# A nanobody against a ChrR-like cupin

The starting design is a nanobody (VHH) that lies mainly against strands of its target, a ChrR-like cupin domain-containing protein from Hyphomicrobiales.

Target sequence: MSTDMMSDILVKTTDLPWVPLAEGIDYRVLRTSAETGTWTVLLRAQAGSSFAKHRHLGPGEYFMVKGRMEYRAGSAVAGDYGYEPLDAVHEETNFTEYSELYFTNHGPVVFLDDDDNVTSILDHSVLTQLAAAHSSEAKTA

Starting nanobody: DVQLQASGGGSVQAGGSLRLSCVASQNLSIFDAVGWYRQVPGSQRERVALIFRGIGTYAGSVEGRFTISRDNAKNSIYLQMNNLKPEDSAVYYCRAFDYSGYWGQGTQVTVSS

Structure prediction before any mutation:
Amino acid sequence: MSTDMMSDILVKTTDLPWVPLAEGIDYRVLRTSAETGTWTVLLRAQAGSSFAKHRHLGPGEYFMVKGRMEYRAGSAVAGDYGYEPLDAVHEETNFTEYSELYFTNHGPVVFLDDDDNVTSILDHSVLTQLAAAHSSEAKTA
Amino acid sequence: DVQLQASGGGSVQAGGSLRLSCVASQNLSIFDAVGWYRQVPGSQRERVALIFRGIGTYAGSVEGRFTISRDNAKNSIYLQMNNLKPEDSAVYYCRAFDYSGYWGQGTQVTVSS
Repeated sequence: MSTDMMSDILVKTTDLPWVPLAEGIDYRVLRTSAETGTWTVLLRAQAGSSFAKHRHLGPGEYFMVKGRMEYRAGSAVAGDYGYEPLDAVHEETNFTEYSELYFTNHGPVVFLDDDDNVTSILDHSVLTQLAAAHSSEAKTA
Repeated sequence: DVQLQASGGGSVQAGGSLRLSCVASQNLSIFDAVGWYRQVPGSQRERVALIFRGIGTYAGSVEGRFTISRDNAKNSIYLQMNNLKPEDSAVYYCRAFDYSGYWGQGTQVTVSS
């Protein structure tokens, strides 16, 4: 009997906890992969919240479920899809309304101050650790 | 949520010293980066000093005069500022970086000639 490490998954997303990531921003972690560095989340953001300036060390893709996200490509609203190429640098990304989106990244996102000093790294391992730390709080039934 | 309260600002004569303190509401050890930044009205906020994964870096204008330190046991970040110059007058901010674009309140430092 062997364990198939490449099995299909089915995730009941409403059963997942909302994991705090930053001021006004929570994630539901759908999948992480140490092998590829890929991480996929549902994100919710309160109106007025933001992500700091950041660089993508792997391409990212998102699909807006609701709300409004403002960044250099424009205003993304419900039904919009966006692709963020490898090595893209985005200035501060702002959520002007309560927002929810699907977001997958094929590598780390490196956060920067205005002088381009590295201040944080968001990757698959951070998200795995955050999900593990919060799993007991979500299992209330 | 990490909440930080900066203190220790004030007025001082050129050549003087100040020590800024910043106390966090929660465990600072989980953050890769903590730092002090400053802003003069009409300018971008600039790095004064940053510790990233144990490595400290400084703006060139303060190198040799300012020293950043952190004490994780006290959830505190410090900036020792020596040989202050009028050009150091600014609002000073401390931060532990959590991916957001949010900046808390700062503390005013005023250096008179």

Numbering runs sequentially along each chain, without an antibody scheme, and residues are the binder's unless marked as the target's.

In CDR3, Tyr99 sits among target Leu21, Phe51, Phe111, Ser120 and Leu122. Ala33, Phe52 and Phe97 meet the target stretch from Val118 to Ile121, while framework residues Tyr37 and Arg47 reach the target loop from Asp113 to Asn117.

All structures and binding outcomes here are computer predictions, not measurements. Each variant applies script-chosen swaps to the running best, initially the starting design, and is compared with it.

## CDR3 and its neighbours

Problem: Asp32 grazes target Thr119 and Ile121, Ala33 and Phe97 rest on target Thr119, and the backbones of Phe97 and Gly101 hydrogen-bond to target Ser120 and Ser50, respectively. What do D32Y, A33D, F97T and G101L do?

Solution: Predicted affinity falls sharply, and the variant is dropped. It has no reliable pose, so causes are uncertain, but a charge in Ala33's snug position may be costly.

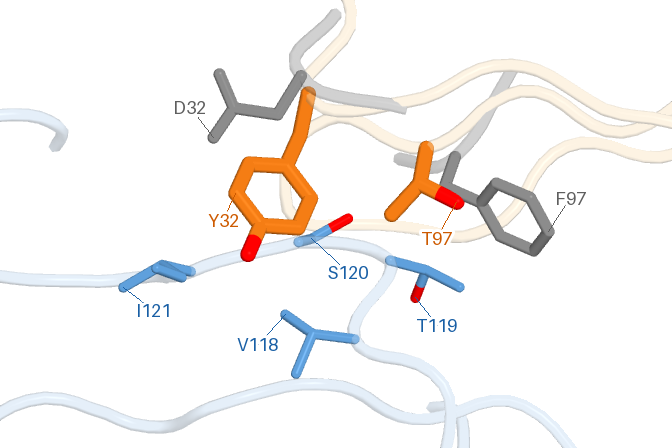
D32Y and F97T overlaid on the earlier pose near target Thr119 and Ser120, with old side chains gray, new ones orange and target residues blue. In every panel, a dashed line is a polar contact in that particular model; the discussion ignores those that don't recur across predictions.

Problem: Asp98 contacts target Ala22 and Glu23, and Ser100 skims the same area. Tyr99 occupies the hydrophobic patch around target Phe111 and hydrogen-bonds to the backbones of target Ala52 and Ile121. How do D98E, Y99Q and S100K fare?

Solution: They bring a large fall in predicted affinity and are discarded. No dependable pose emerges; glutamine may cover the patch poorly, though any of the swaps could contribute.

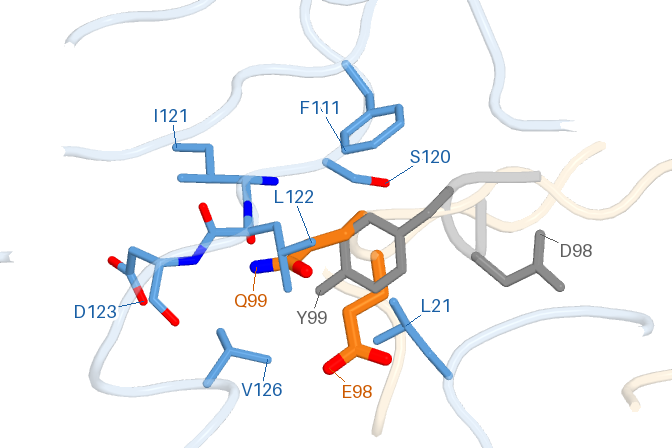
Y99Q and D98E overlaid on the earlier pose near target Leu21, Phe111 and Leu122.

Problem: D32L and S100D alter two light contacts, while Y99W enlarges the ring in the hydrophobic patch. Which way does the prediction move?

Solution: Predicted affinity falls steeply, so the starting design stays. The variant cannot be placed with confidence. Tryptophan might be too bulky, but its effect is not isolated.

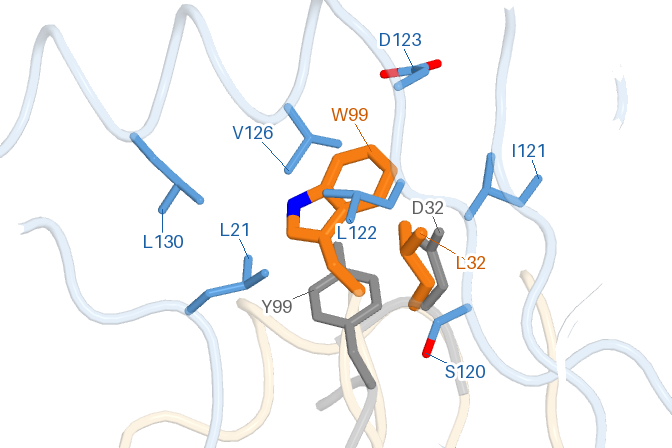
Y99W and D32L overlaid on the earlier pose near target Leu21, Ser120 and Leu122.

Problem: Y99D alone replaces the ring lying against target Phe51 and Phe111 with a short acid. What follows?

Solution: This swap is enough for predicted affinity to fall a long way, and it is rejected. With no trustworthy pose, the likely explanation is that aspartate gives up hydrophobic packing and puts a charge in nonpolar surroundings.

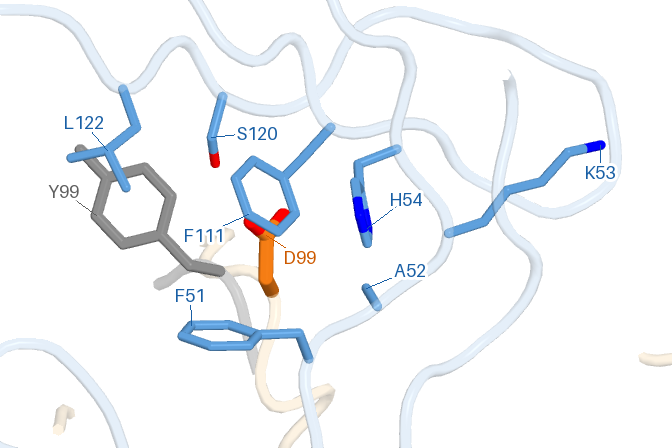
Y99D overlaid on the earlier pose near target Phe51, Phe111 and Leu122.

Problem: Phe52 lies across target Val118, Thr119 and Ile121, and Arg53 brushes target Ile121. What happens when F52V and R53P join F97I, beside target Thr119, and Y99N, in the patch?

Solution: Predicted affinity falls heavily, leaving the running best unchanged. The pose is unresolved, but losing three aromatic rings probably removes much of the packing surface.

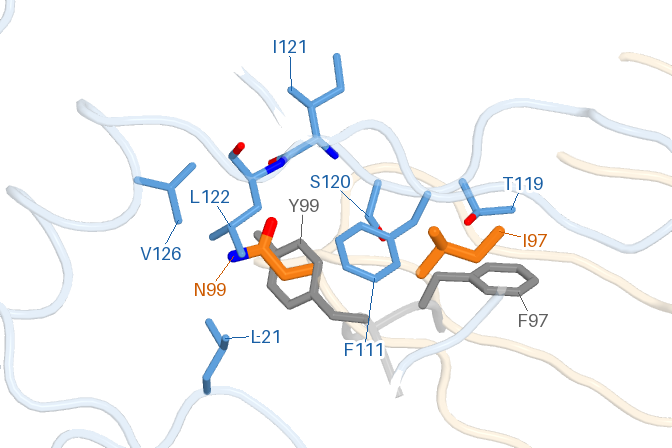
Y99N and F97I overlaid on the earlier pose near target Phe111, Thr119 and Leu122.

Problem: Leu50 just reaches target Asn117 and Val118, and Tyr102 just reaches target Ser50. What comes of L50I and Y102V together with Y99I, which keeps a hydrophobic residue in the patch?

Solution: The variant is set aside after a steep fall in predicted affinity, with no convincing pose. Branched isoleucine may be a poor substitute for a long, flat ring, although the other swaps cloud that reading.

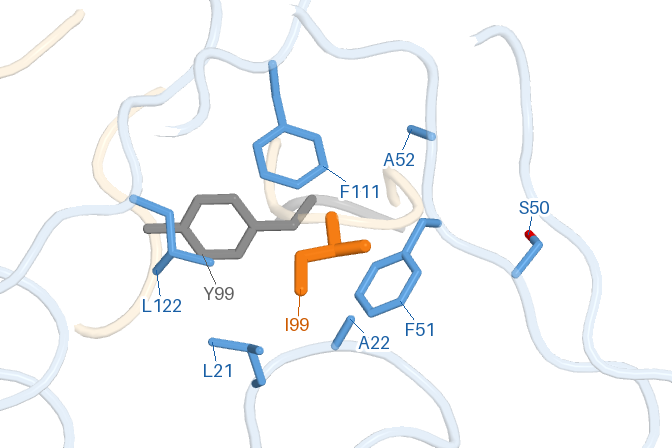
Y99I with target Leu21, Phe51, Phe111 and Leu122.

## CDR2 and the target strand

Problem: Asp32, Phe52 and Phe97 all border target Thr119, and Gly101 bonds to target Ser50. Where do D32E, F52Y, F97M and G101K take the design?

Solution: Predicted affinity falls far below that of the running best, and none is kept. Without a reliable pose, contacts cannot say which swap is responsible.

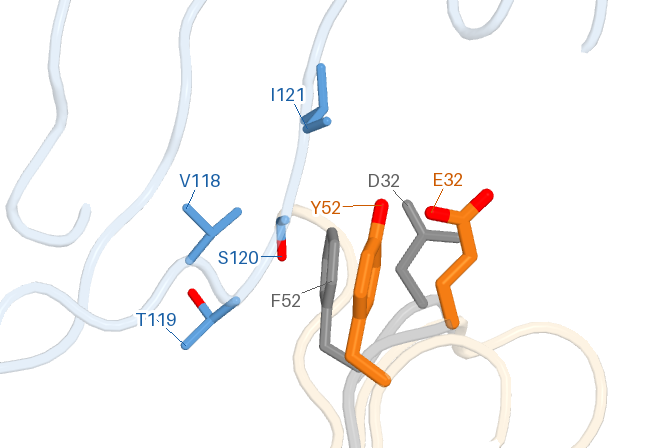
F52Y and D32E overlaid on the earlier pose along target Val118 to Ile121.

Problem: Arg53 makes only glancing contact with target Ile121. What does R53S do alone?

Solution: Predicted affinity falls sharply, the pose becomes uncertain, and Arg53 stays. So light a contact does not explain the result. Arginine might support the loop's shape or complement this acidic target's charge.

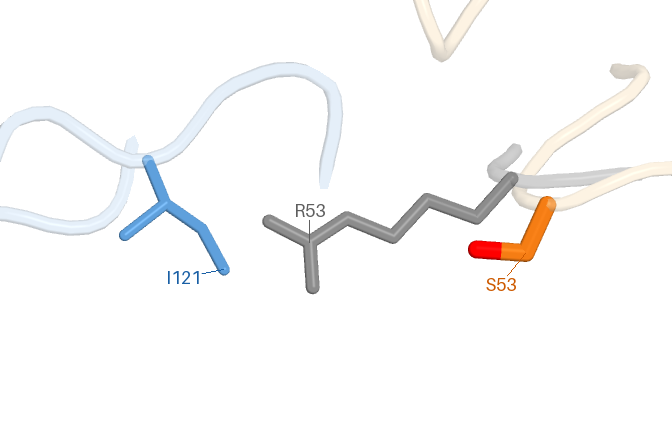
R53S overlaid on the earlier pose beside target Ile121.

## The flanks of CDR3

Problem: Gly101 hydrogen-bonds through its backbone to both the backbone and side chain of target Ser50. What is the effect of G101S?

Solution: Predicted affinity rises, and this variant becomes the running best. Ser101 itself holds no steady target contact. Elsewhere, Asp32 now packs against and hydrogen-bonds to target Ser120, and Phe97 reaches target Asp113, while hydrogen bonds from Arg47 to target Asn117 and from Asp98 to target Glu23 disappear. Serine is less flexible than glycine and may help by settling the loop differently.

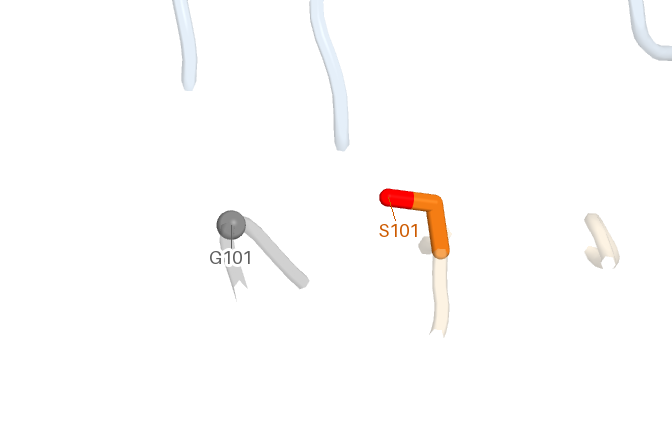
G101S, with the old binder overlaid on the new pose and no target residue near enough to draw.

Problem: Phe97 now rests on target Asp113 and Thr119, Asp98 on target Ala22, and Tyr99 in the patch, while Ser100 hydrogen-bonds to the backbone of target Ser50. How does a variant with F97P, D98N, Y99F and S100A compare?

Solution: A large fall in predicted affinity rules it out, and no firm pose is found. Proline may distort CDR3, and alanine cannot make Ser100's side-chain bond, but the blame cannot be assigned to one swap.

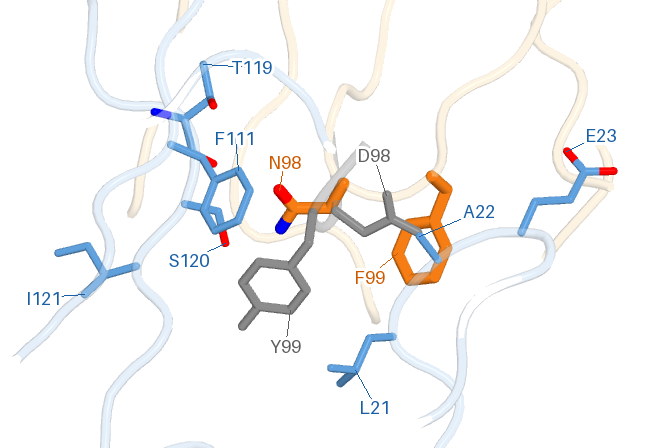
Y99F and D98N overlaid on the earlier pose near target Leu21, Ala22 and Phe111.

Problem: Phe52 and Arg53 meet the target strand at Ile121, Arg95 grazes target Asp113 and Asp114, and Tyr102 leans on target Glu23 and bonds to its backbone. What results from F52L, R53Y, R95W and Y102G?

Solution: Predicted affinity falls greatly, so the G101S design stands. No pose is dependable, but removing two positive charges opposite an acidic target, plus two contacting rings, is a plausible cause.

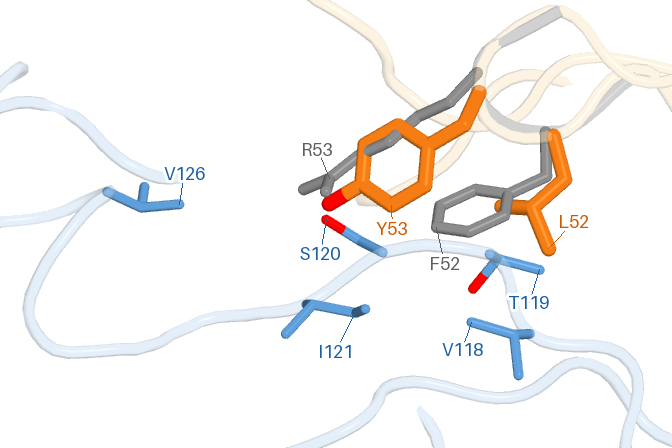
F52L and R53Y overlaid on the earlier pose near target Val118, Thr119 and Ile121.

## The CDR3 tip and CDR1

Problem: Asp32 bonds to target Ser120, Tyr99 reaches from the patch to the backbone of target Ile121, and Ser100 bonds to the backbone of target Ser50. What do D32H, Y99F and S100Q bring?

Solution: Predicted affinity rises greatly, and all three enter the running best. His32 preserves the contacts with target Ser120. Phe99 keeps the packing but, lacking a hydroxyl, loses the bond to target Ile121. Gln100 lies against target Ala22 and Glu23 and bonds to the backbones of target Glu23 and Ser50, while Tyr102 lets go of target Glu23. Glutamine's longer reach may contribute, though this variant does not isolate it.

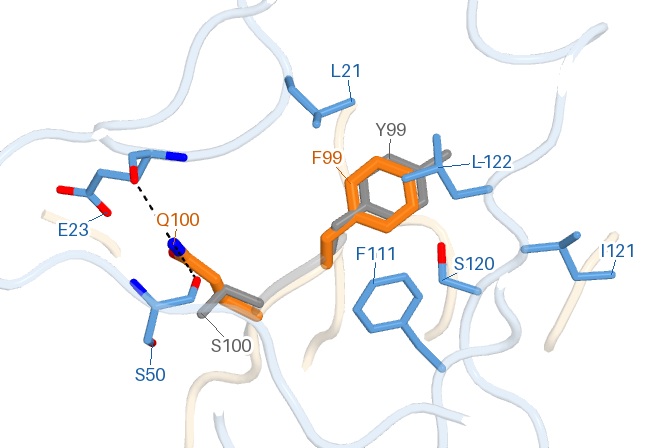
Y99F and S100Q with target Leu21, Glu23, Ser50 and Phe111.

Problem: Ile30 and Thr57 have no lasting target contact, Asp98 now only brushes target Ser120, and Phe99 fills the patch. What happens with I30G, T57N, D98T and F99Y?

Solution: There is a rise in predicted affinity, and all four are carried forward. Tyr99 restores the bond to target Ile121, Thr98's backbone bonds to target Ser120, and Leu50 settles against target Thr119. Asn57 grazes target Asn117, and Gly30 makes no steady contact. A closer fit along the target strand may explain the shared gain.

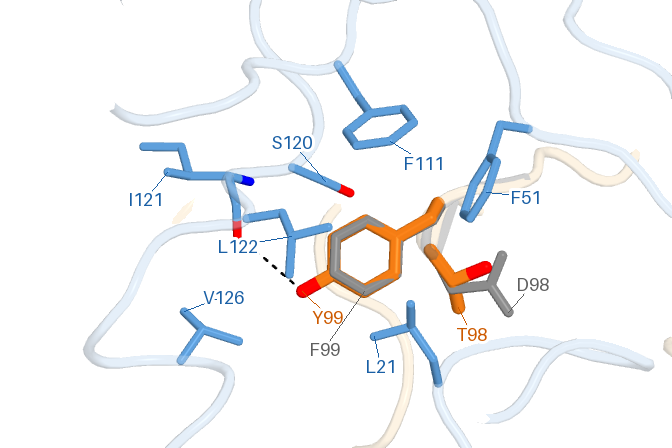
F99Y and D98T with target Phe51, Phe111, Ser120 and Ile121.

Problem: Gln100 rests against target Ala22 and Glu23 and bridges the backbones of target Glu23 and Ser50. How does Q100S, a return to the original residue, fare?

Solution: Predicted affinity falls steeply, so Gln100 is retained. Ser100 only skims target Ala22, Ser50 and Ala52, apparently too short to form the bridge. This single swap shows that glutamine matters to the prediction in this design.

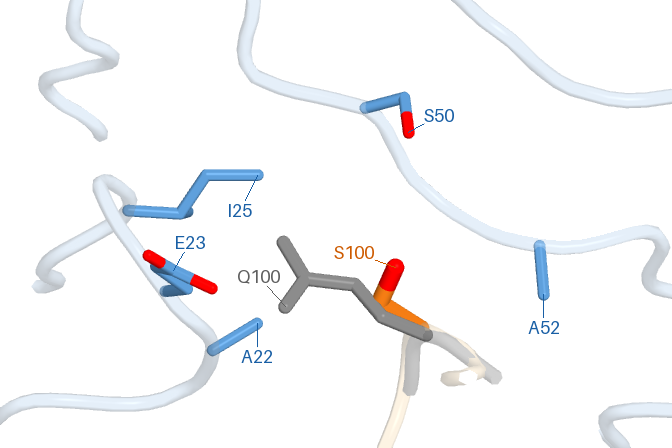
Q100S with target Ala22, Glu23, Ser50 and Ala52.

Problem: His32 bonds to target Ser120, Leu50 rests on target Thr119, and Tyr99 fills the patch. What do H32V, L50F and Y99I do?

Solution: The fall in predicted affinity is large, and the swaps are dropped. The pose is uncertain, but valine cannot make histidine's hydrogen bond, and isoleucine may again fit the patch poorly.

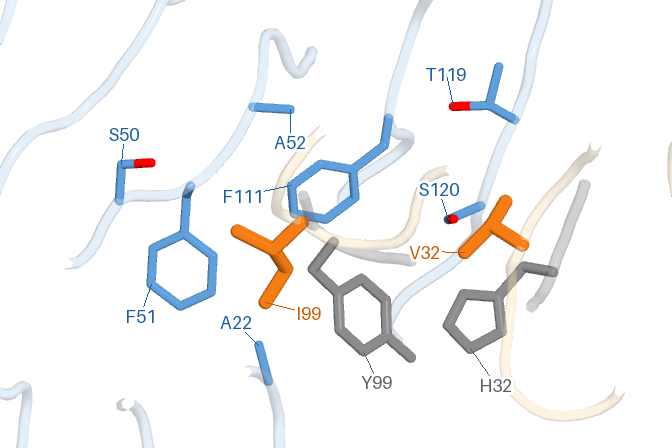
Y99I and H32V overlaid on the earlier pose near target Phe51, Phe111 and Ser120.

## The whole interface

The overall best design carries I30G, D32H, T57N, D98T, S100Q and G101S. Its predicted affinity is far above the starting design's, and its interface is modelled with confidence.

Best design: DVQLQASGGGSVQAGGSLRLSCVASQNLSGFHAVGWYRQVPGSQRERVALIFRGIGNYAGSVEGRFTISRDNAKNSIYLQMNNLKPEDSAVYYCRAFTYQSYWGQGTQVTVSS

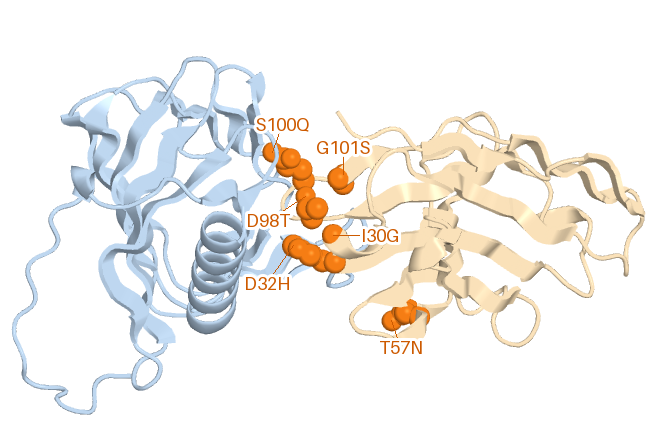
The whole complex, with the target pale blue, the binder pale orange and side chains that differ from the start as orange spheres.

The predictions favor a six-membered aromatic ring at binder position 99, against target Leu21, Phe51, Phe111 and Leu122. Tyrosine adds a backbone bond to target Ile121, while phenylalanine appears in both a gain and a loss. Beside it they favor Gln100, long and polar enough to bridge target Glu23 and Ser50, and serine over glycine at position 101.

Along the target strand, the favored design has a hydrogen-bonding side chain at position 32 for target Ser120, with nonpolar Ala33, Leu50, Phe52 and Phe97 around target Thr119. At the target's acidic loop, Tyr37 bonds to target Asp113, Arg47 contacts target Asp115 and Asn117, and Arg95 forms a salt bridge with target Asp114.

The predictions argue most directly against Y99D, R53S and Q100S, each costly alone. Every variant that replaces Phe52 or Phe97, or puts anything but tyrosine or phenylalanine at position 99, also loses predicted affinity, though nearly all of that evidence comes from combined swaps.